A binder for this site must cover a patch of aromatic and aliphatic side chains while also accommodating the amides, hydroxyls, positive charges and backbone groups around it. Burying nonpolar surface generally favors association, but polar groups that lose their water need new partners. The target is a putative secreted protein from Acinetobacter, a type I secretion substrate, and the sequence shown may be one domain of it.

Target sequence: MSTTLTQSHPETLSMPLSVTAQRAVQSVIDLHDLIQTVFSSADSEQQLQQLLQYFSADYEMIGVSGKLLQTTQLQALFTQNMGSMPDFKIEIDDIAVIFESDTRVMLRYREQQDKQGSITQRLSTALIEMDAERCVWRFLHETSIPSV

Starting design, a 93-residue minibinder: DDLDLDDLDFDLDDLSEDELDNLELMIDMFGGDLDQDIESFLRSLRRRGRNPRKVRRLRRAFRRARRKLKRQGGSRALMRMLRRARRRAKRRQ

All structures and outcomes here are computed, not measured, and come from evaluating the interface of each predicted complex.

The binder presents its second and third helices to the target. Each variant is compared with the parent sequence, the best design up to that point. Substitutions always refer to the binder.

## Variant 1: L25F

L25F sharply decreases predicted affinity. In helix 2, the leucine rests against target L69 and L77, and the phenylalanine extends to F39, L74 and F78 as well. Meanwhile binder M26 loses target F39 and L77, and binder M29 loses L69. The ring may gain its contacts by crowding out its neighbors.

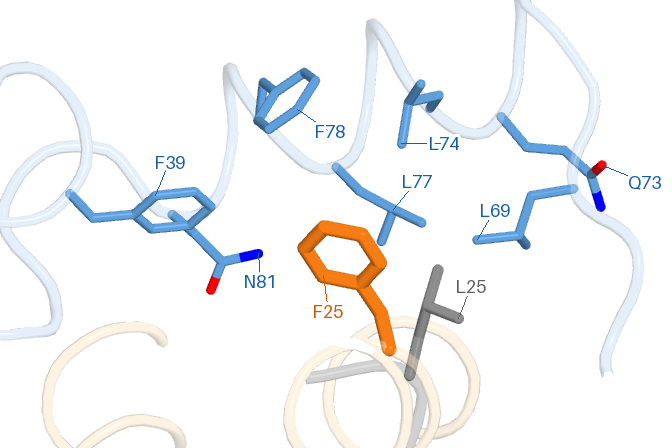
L25F with target F39, L69, L74, L77 and F78, showing the old side chain in gray, the new one in orange and target residues in blue. Dashes in these pictures mark polar contacts in a single prediction; the text counts only contacts that most of the models share.

## Variant 2: M26F+D33N+D37Q

With M26F+D33N+D37Q, predicted binding is much weaker. In helix 2, F26 keeps the methionine's contacts with target L77, N81 and M85 but misses F39. Loop position 33 only grazes target S118 in either form, and Q37 in helix 3 gives up a salt bridge to target K115. The loss cannot be assigned to any one substitution.

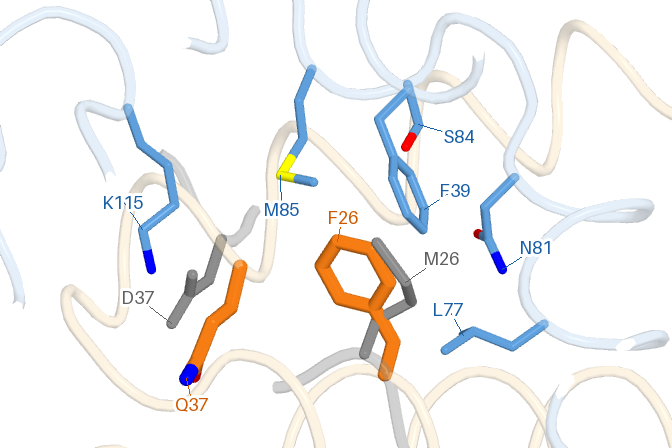
M26F and D37Q with target F39, L77, N81, M85 and K115.

## Variant 3: K90R

K90R is predicted to be tolerated, with essentially no change. Neither lysine nor arginine at this helix 5 position makes lasting contact with the target, and the charge is conserved. The starting design remains the parent sequence.

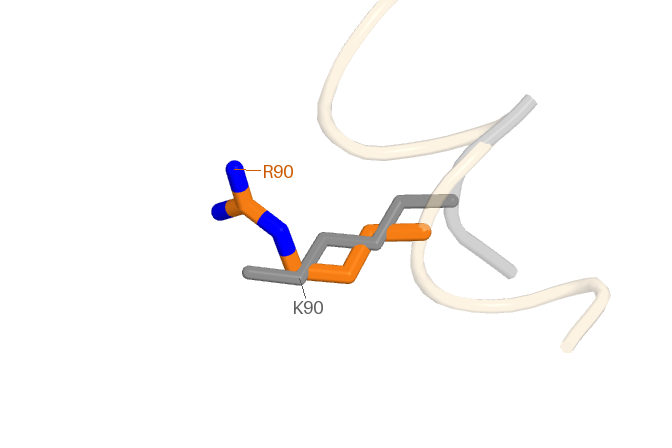
K90R, with no target residue close enough to be drawn.

## Variant 4: R43E

The modelled interface deteriorates with R43E. The arginine in helix 3 lies along target loop residues S84 and P86, whereas glutamate retains only S84. The shorter side chain may cover this loop less well, although the charge reversal could also matter.

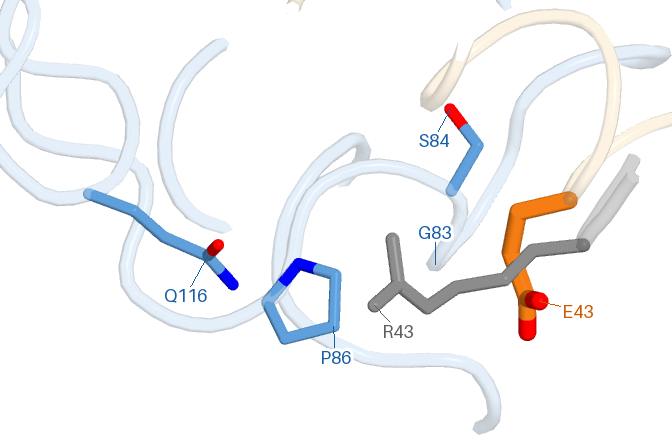
R43E beside target G83, S84, P86 and Q116.

## Variant 5: D37I

D37I increases predicted affinity and enters the parent sequence. The aspartate's salt bridge to target K115 disappears, and isoleucine finds no steady partner. Contacts shift in helix 2: binder L25 gains target Q73, M29 gains L77 and D28 hydrogen-bonds to S65, while M26 loses F39, L77 and M85. These changes do not clearly explain the gain. Exposed salt bridges often contribute little, since water solvates both partners well.

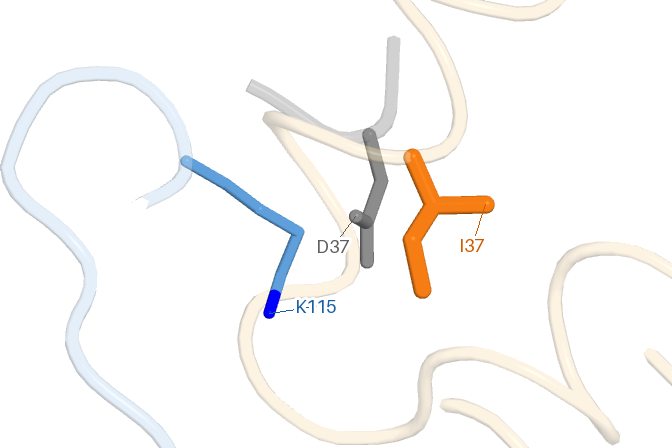
D37I near target K115.

## Variant 6: Q36Y

Q36Y is predicted to be advantageous and is carried forward. In the parent sequence, this helix 3 glutamine touches only target K115. Tyrosine keeps that contact, adds M85, P86 and Q116, and hydrogen-bonds to the backbone of P86. A ring with a polar tip plausibly suits this mixture of nonpolar side chains and accessible backbone.

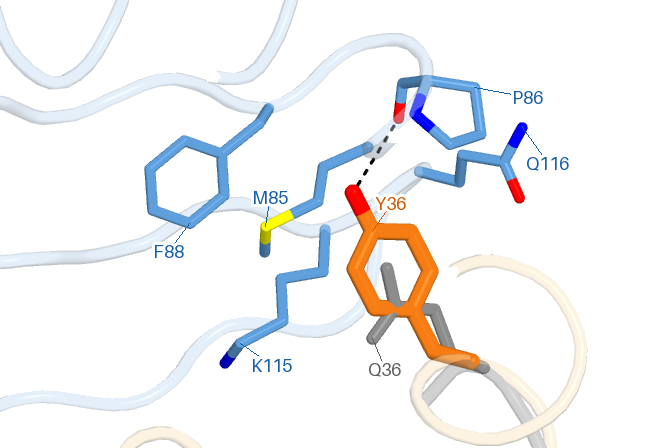
Q36Y among target M85, P86, F88, K115 and Q116.

## Variant 7: N22Y+F30D+Y36I

N22Y+F30D+Y36I is predicted to be severely damaging, and no reliable bound arrangement emerges. In the parent sequence, N22 hydrogen-bonds to target N81, F30 nestles among F39, M85, F88, Q113 and K115, and Y36 covers P86. Putting a carboxylate into the largely nonpolar surroundings of F30 is probably costly, but this variant cannot separate the three effects.

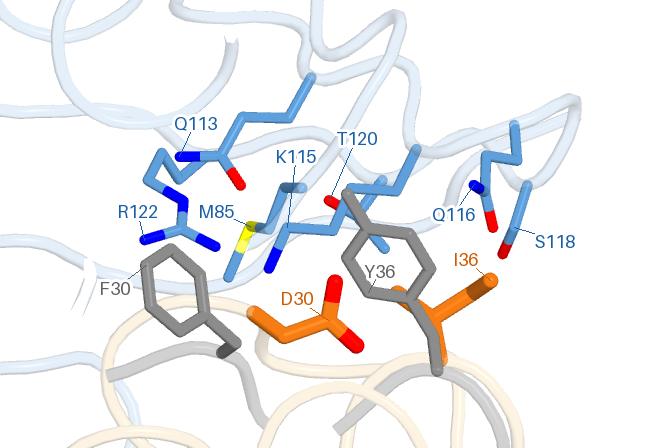
F30D and Y36I with target M85, Q113, K115, Q116 and R122.

## Variant 8: R47T

Predicted binding is weaker with R47T. From helix 3, the arginine hydrogen-bonds to the backbone of target A42 and M82 and lies against A42 and G83. Threonine merely brushes M82. It probably lacks the reach and the multiple donors that let arginine bridge two target loops.

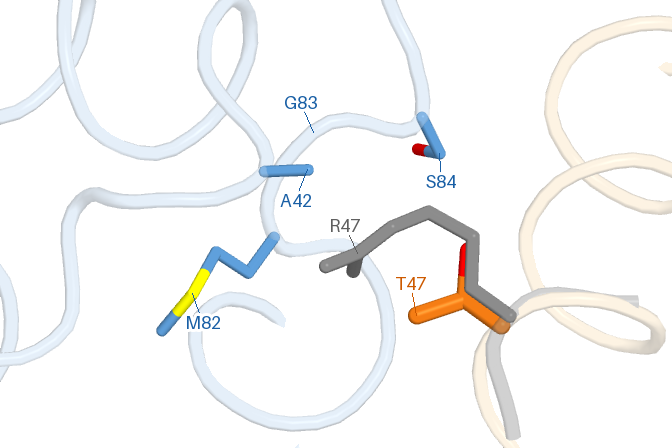
R47T with target A42, M82, G83 and S84.

## Variant 9: D28K

D28K lowers predicted affinity. The helix 2 aspartate forms a salt bridge with target K67 and a hydrogen bond with S65. Lysine touches K67 and L69 and bonds to S65 through a backbone group, but the ion pair is gone. Replacing attraction with like charges is the probable cost.

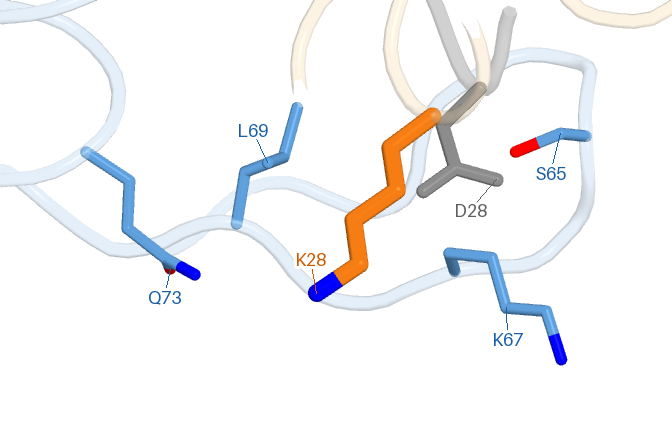
D28K with target S65, K67, L69 and Q73.

## Variant 10: L25A

The modelled interface deteriorates greatly with L25A. Leucine contacts target L69, Q73 and L77, while alanine scarcely reaches L77. Binder Y36 also loses its hold on target P86. Together with L25F, this suggests a space of well-defined size, which a methyl group underfills and an aromatic ring overcrowds.

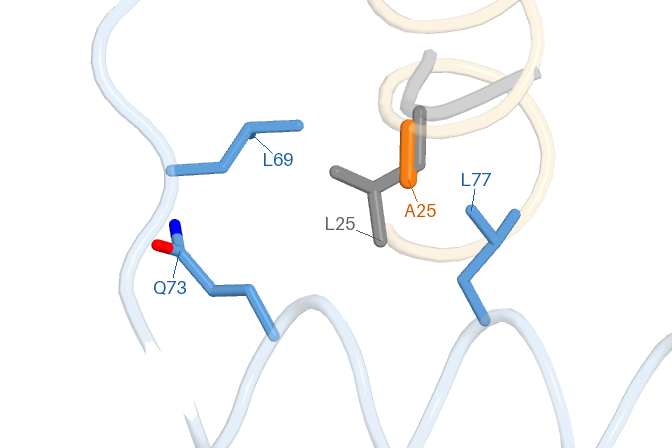
L25A facing target L69, Q73 and L77.

## Variant 11: M26F+D28E+M29N

Predicted affinity falls steeply for M26F+D28E+M29N. Position 26 exchanges target N81 for M85, and E28 preserves the salt bridge to K67 but not the hydrogen bond to S65. N29 retains target L77 and the backbone hydrogen bond to R122 but loses M61 and L69. An amide seems poorly suited to this greasy surface, though its share of the loss is unknown.

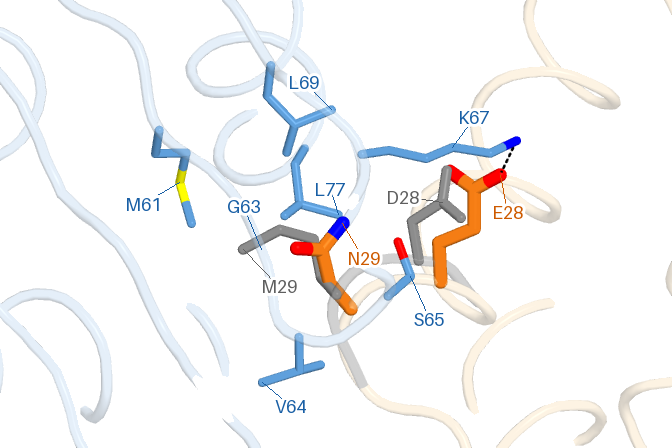
M29N and D28E with target M61, S65, K67, L69 and L77.

## Variant 12: Y36D

Y36D weakens predicted binding. Aspartate gains a hydrogen bond to target S118 but abandons the tyrosine's contacts with M85, P86, K115 and Q116. It forms no salt bridge with K115. A small, strongly hydrated side chain appears to be a poor replacement for the lost nonpolar contact.

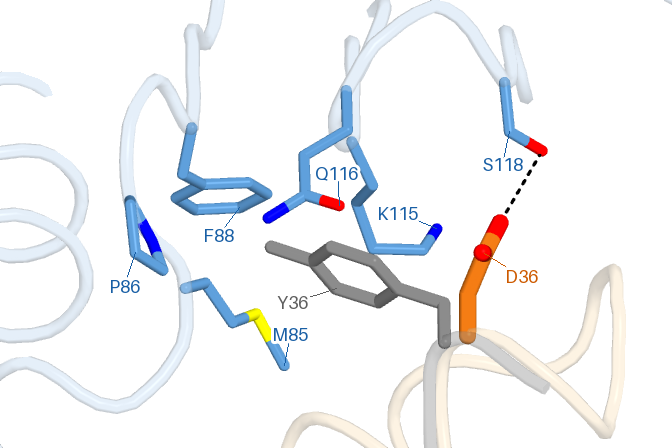
Y36D with target M85, P86, K115, Q116 and S118.

## Variant 13: N22L

N22L is predicted to be highly damaging, leaving the complex without a dependable model. The helix 2 asparagine touches target Q80 and hydrogen-bonds to N81. Leucine is similar in size but cannot make that bond, so the amide may help position the helix. Variant 7, which also removes it, likewise lacks a reliable model.

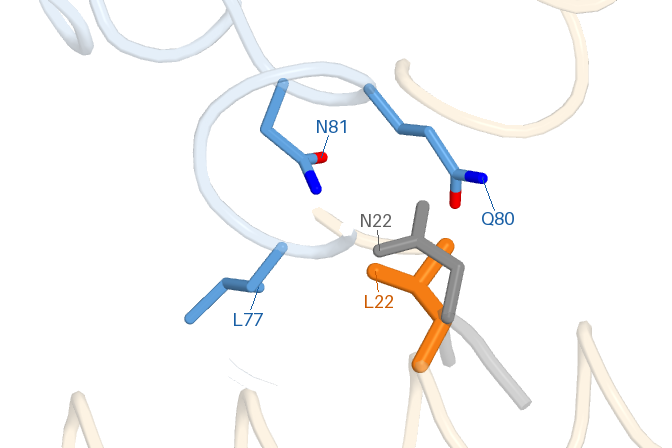
N22L near target L77, Q80 and N81.

## Variant 14: R43H

With R43H, predicted affinity decreases greatly. Histidine still touches target S84 and P86, so local contacts do not account for the size of the loss. Nearby, binder Y36 lets go of P86, and binder S44 loses a backbone hydrogen bond to S84. Both this result and R43E are consistent with a preference for a long, positively charged side chain.

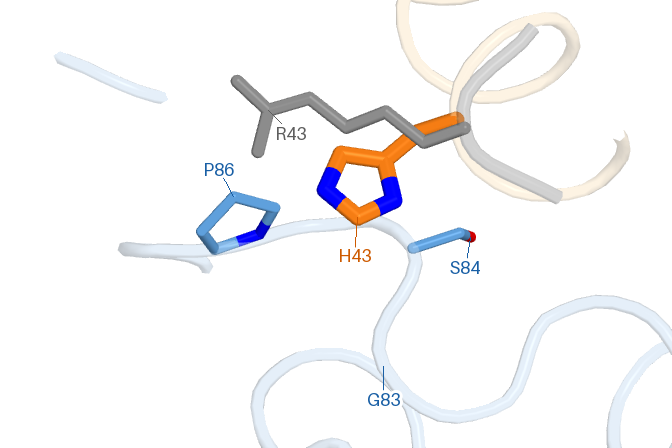
R43H beside target G83, S84 and P86.

## Variant 15: E17I+M29F+Y36V

The modelled interface improves with E17I+M29F+Y36V, and all three substitutions join the parent sequence. Position 17 in helix 2 has no persistent target contact before or after. F29 keeps target M61, L77 and the backbone hydrogen bond to R122, gives up L69, and reaches F39, L74 and F78. V36 retains only K115. Elsewhere, binder E24 gains a salt bridge to target K67, and binder F30 a backbone hydrogen bond to R122.

Fuller occupation of the hydrophobic patch by F29 is a plausible explanation, but no variant isolates it. The ring of L25F reaches the same F39, L74 and F78 with the opposite outcome, which suggests that the position from which a ring approaches matters.

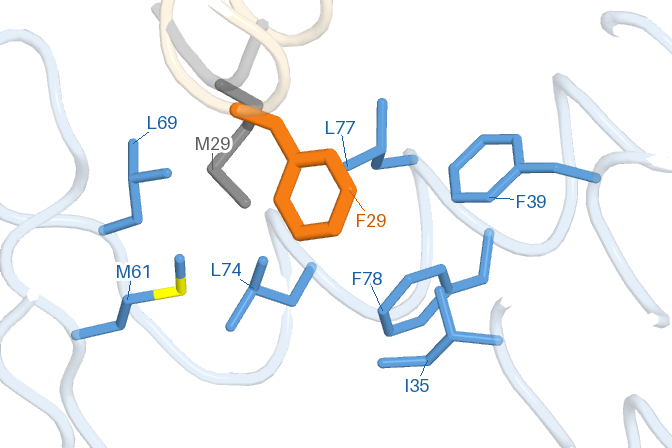
M29F among target F39, M61, L69, L74, L77 and F78.

## Variant 16: D28E+S40N+S44K

Predicted binding becomes far weaker with D28E+S40N+S44K. E28 again pairs with target K67 while losing S65. In helix 3, N40 trades the serine's hydrogen bonds to target S84 for a bond to Q116 and contact with M85, while K44 still bonds to N81. Binder R43 loses its packing against S84 and P86. The longer side chains may disturb a close fit, but their individual effects are unresolved.

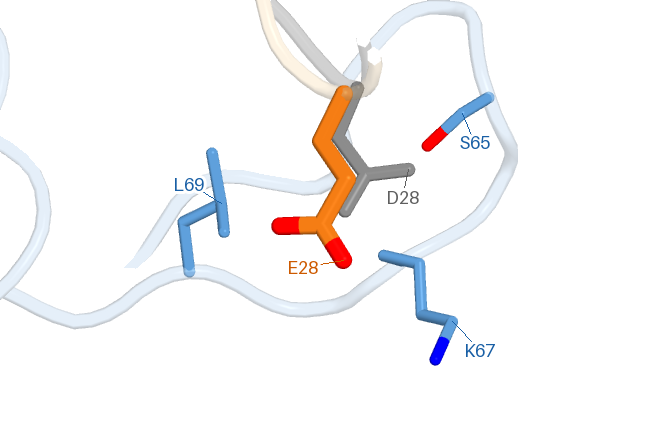
D28E with target S65, K67 and L69.

## Variant 17: D33E

D33E leaves predicted affinity about the same, and the parent sequence is retained. Glutamate makes fuller contact with target S118 than aspartate does, but adds no hydrogen bond or salt bridge from this peripheral loop position.

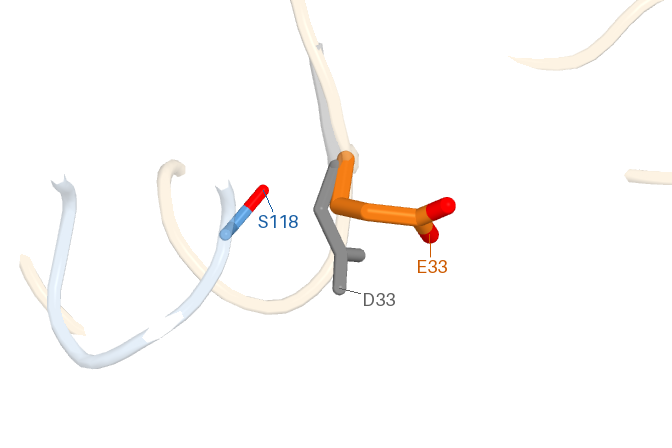
D33E next to target S118.

## What the predictions favor

The best design is variant 15, which differs from the start by E17I+M29F+Q36V+D37I. Its interface is modelled with confidence, and its predicted binding is much stronger than that of the starting design.

Final sequence: DDLDLDDLDFDLDDLSIDELDNLELMIDFFGGDLDVIIESFLRSLRRRGRNPRKVRRLRRAFRRARRKLKRQGGSRALMRMLRRARRRAKRRQ

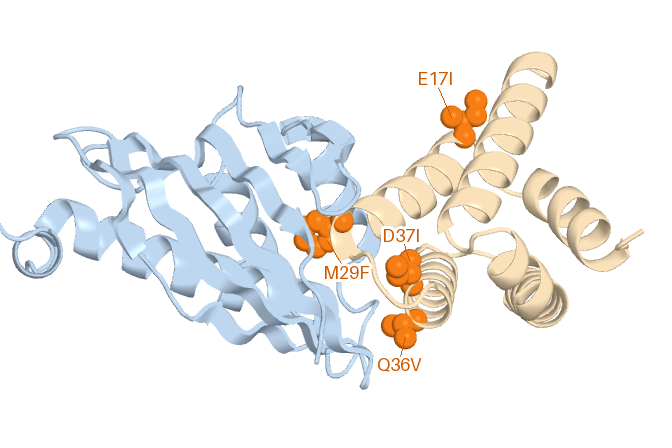
The whole final complex, with the target in pale blue, the binder in pale orange and side chains that differ from the start as orange spheres.

The predictions favor a hydrophobic center on helix 2. Binder L25 meets target Q73 and L77, F29 covers F39, M61, L74, L77 and F78, and F30 lies against F39, M85 and F88. Position 25 prefers leucine to either a much smaller or an aromatic residue. Polar replacements at 29 and 30, and phenylalanine at 26, are disfavored in the combinations tried, though none is tested alone.

Around this center, the predictions favor specific polar side chains: asparagine at binder position 22 for target N81, aspartate at 28 for S65 and K67, and arginines at 43 and 47 for the loops bearing A42 and M82 to P86. The small serines at binder positions 40 and 44 bond to target S84 and N81, with less direct evidence for their importance. Position 36 does better with tyrosine than with glutamine or aspartate, yet accepts valine in the final combination, and position 37 needs no acid.

The main things to avoid are a positive charge at 28, loss of the amide at 22, shorter replacements for the arginines at 43 and 47, and bulk that displaces well-placed neighbors.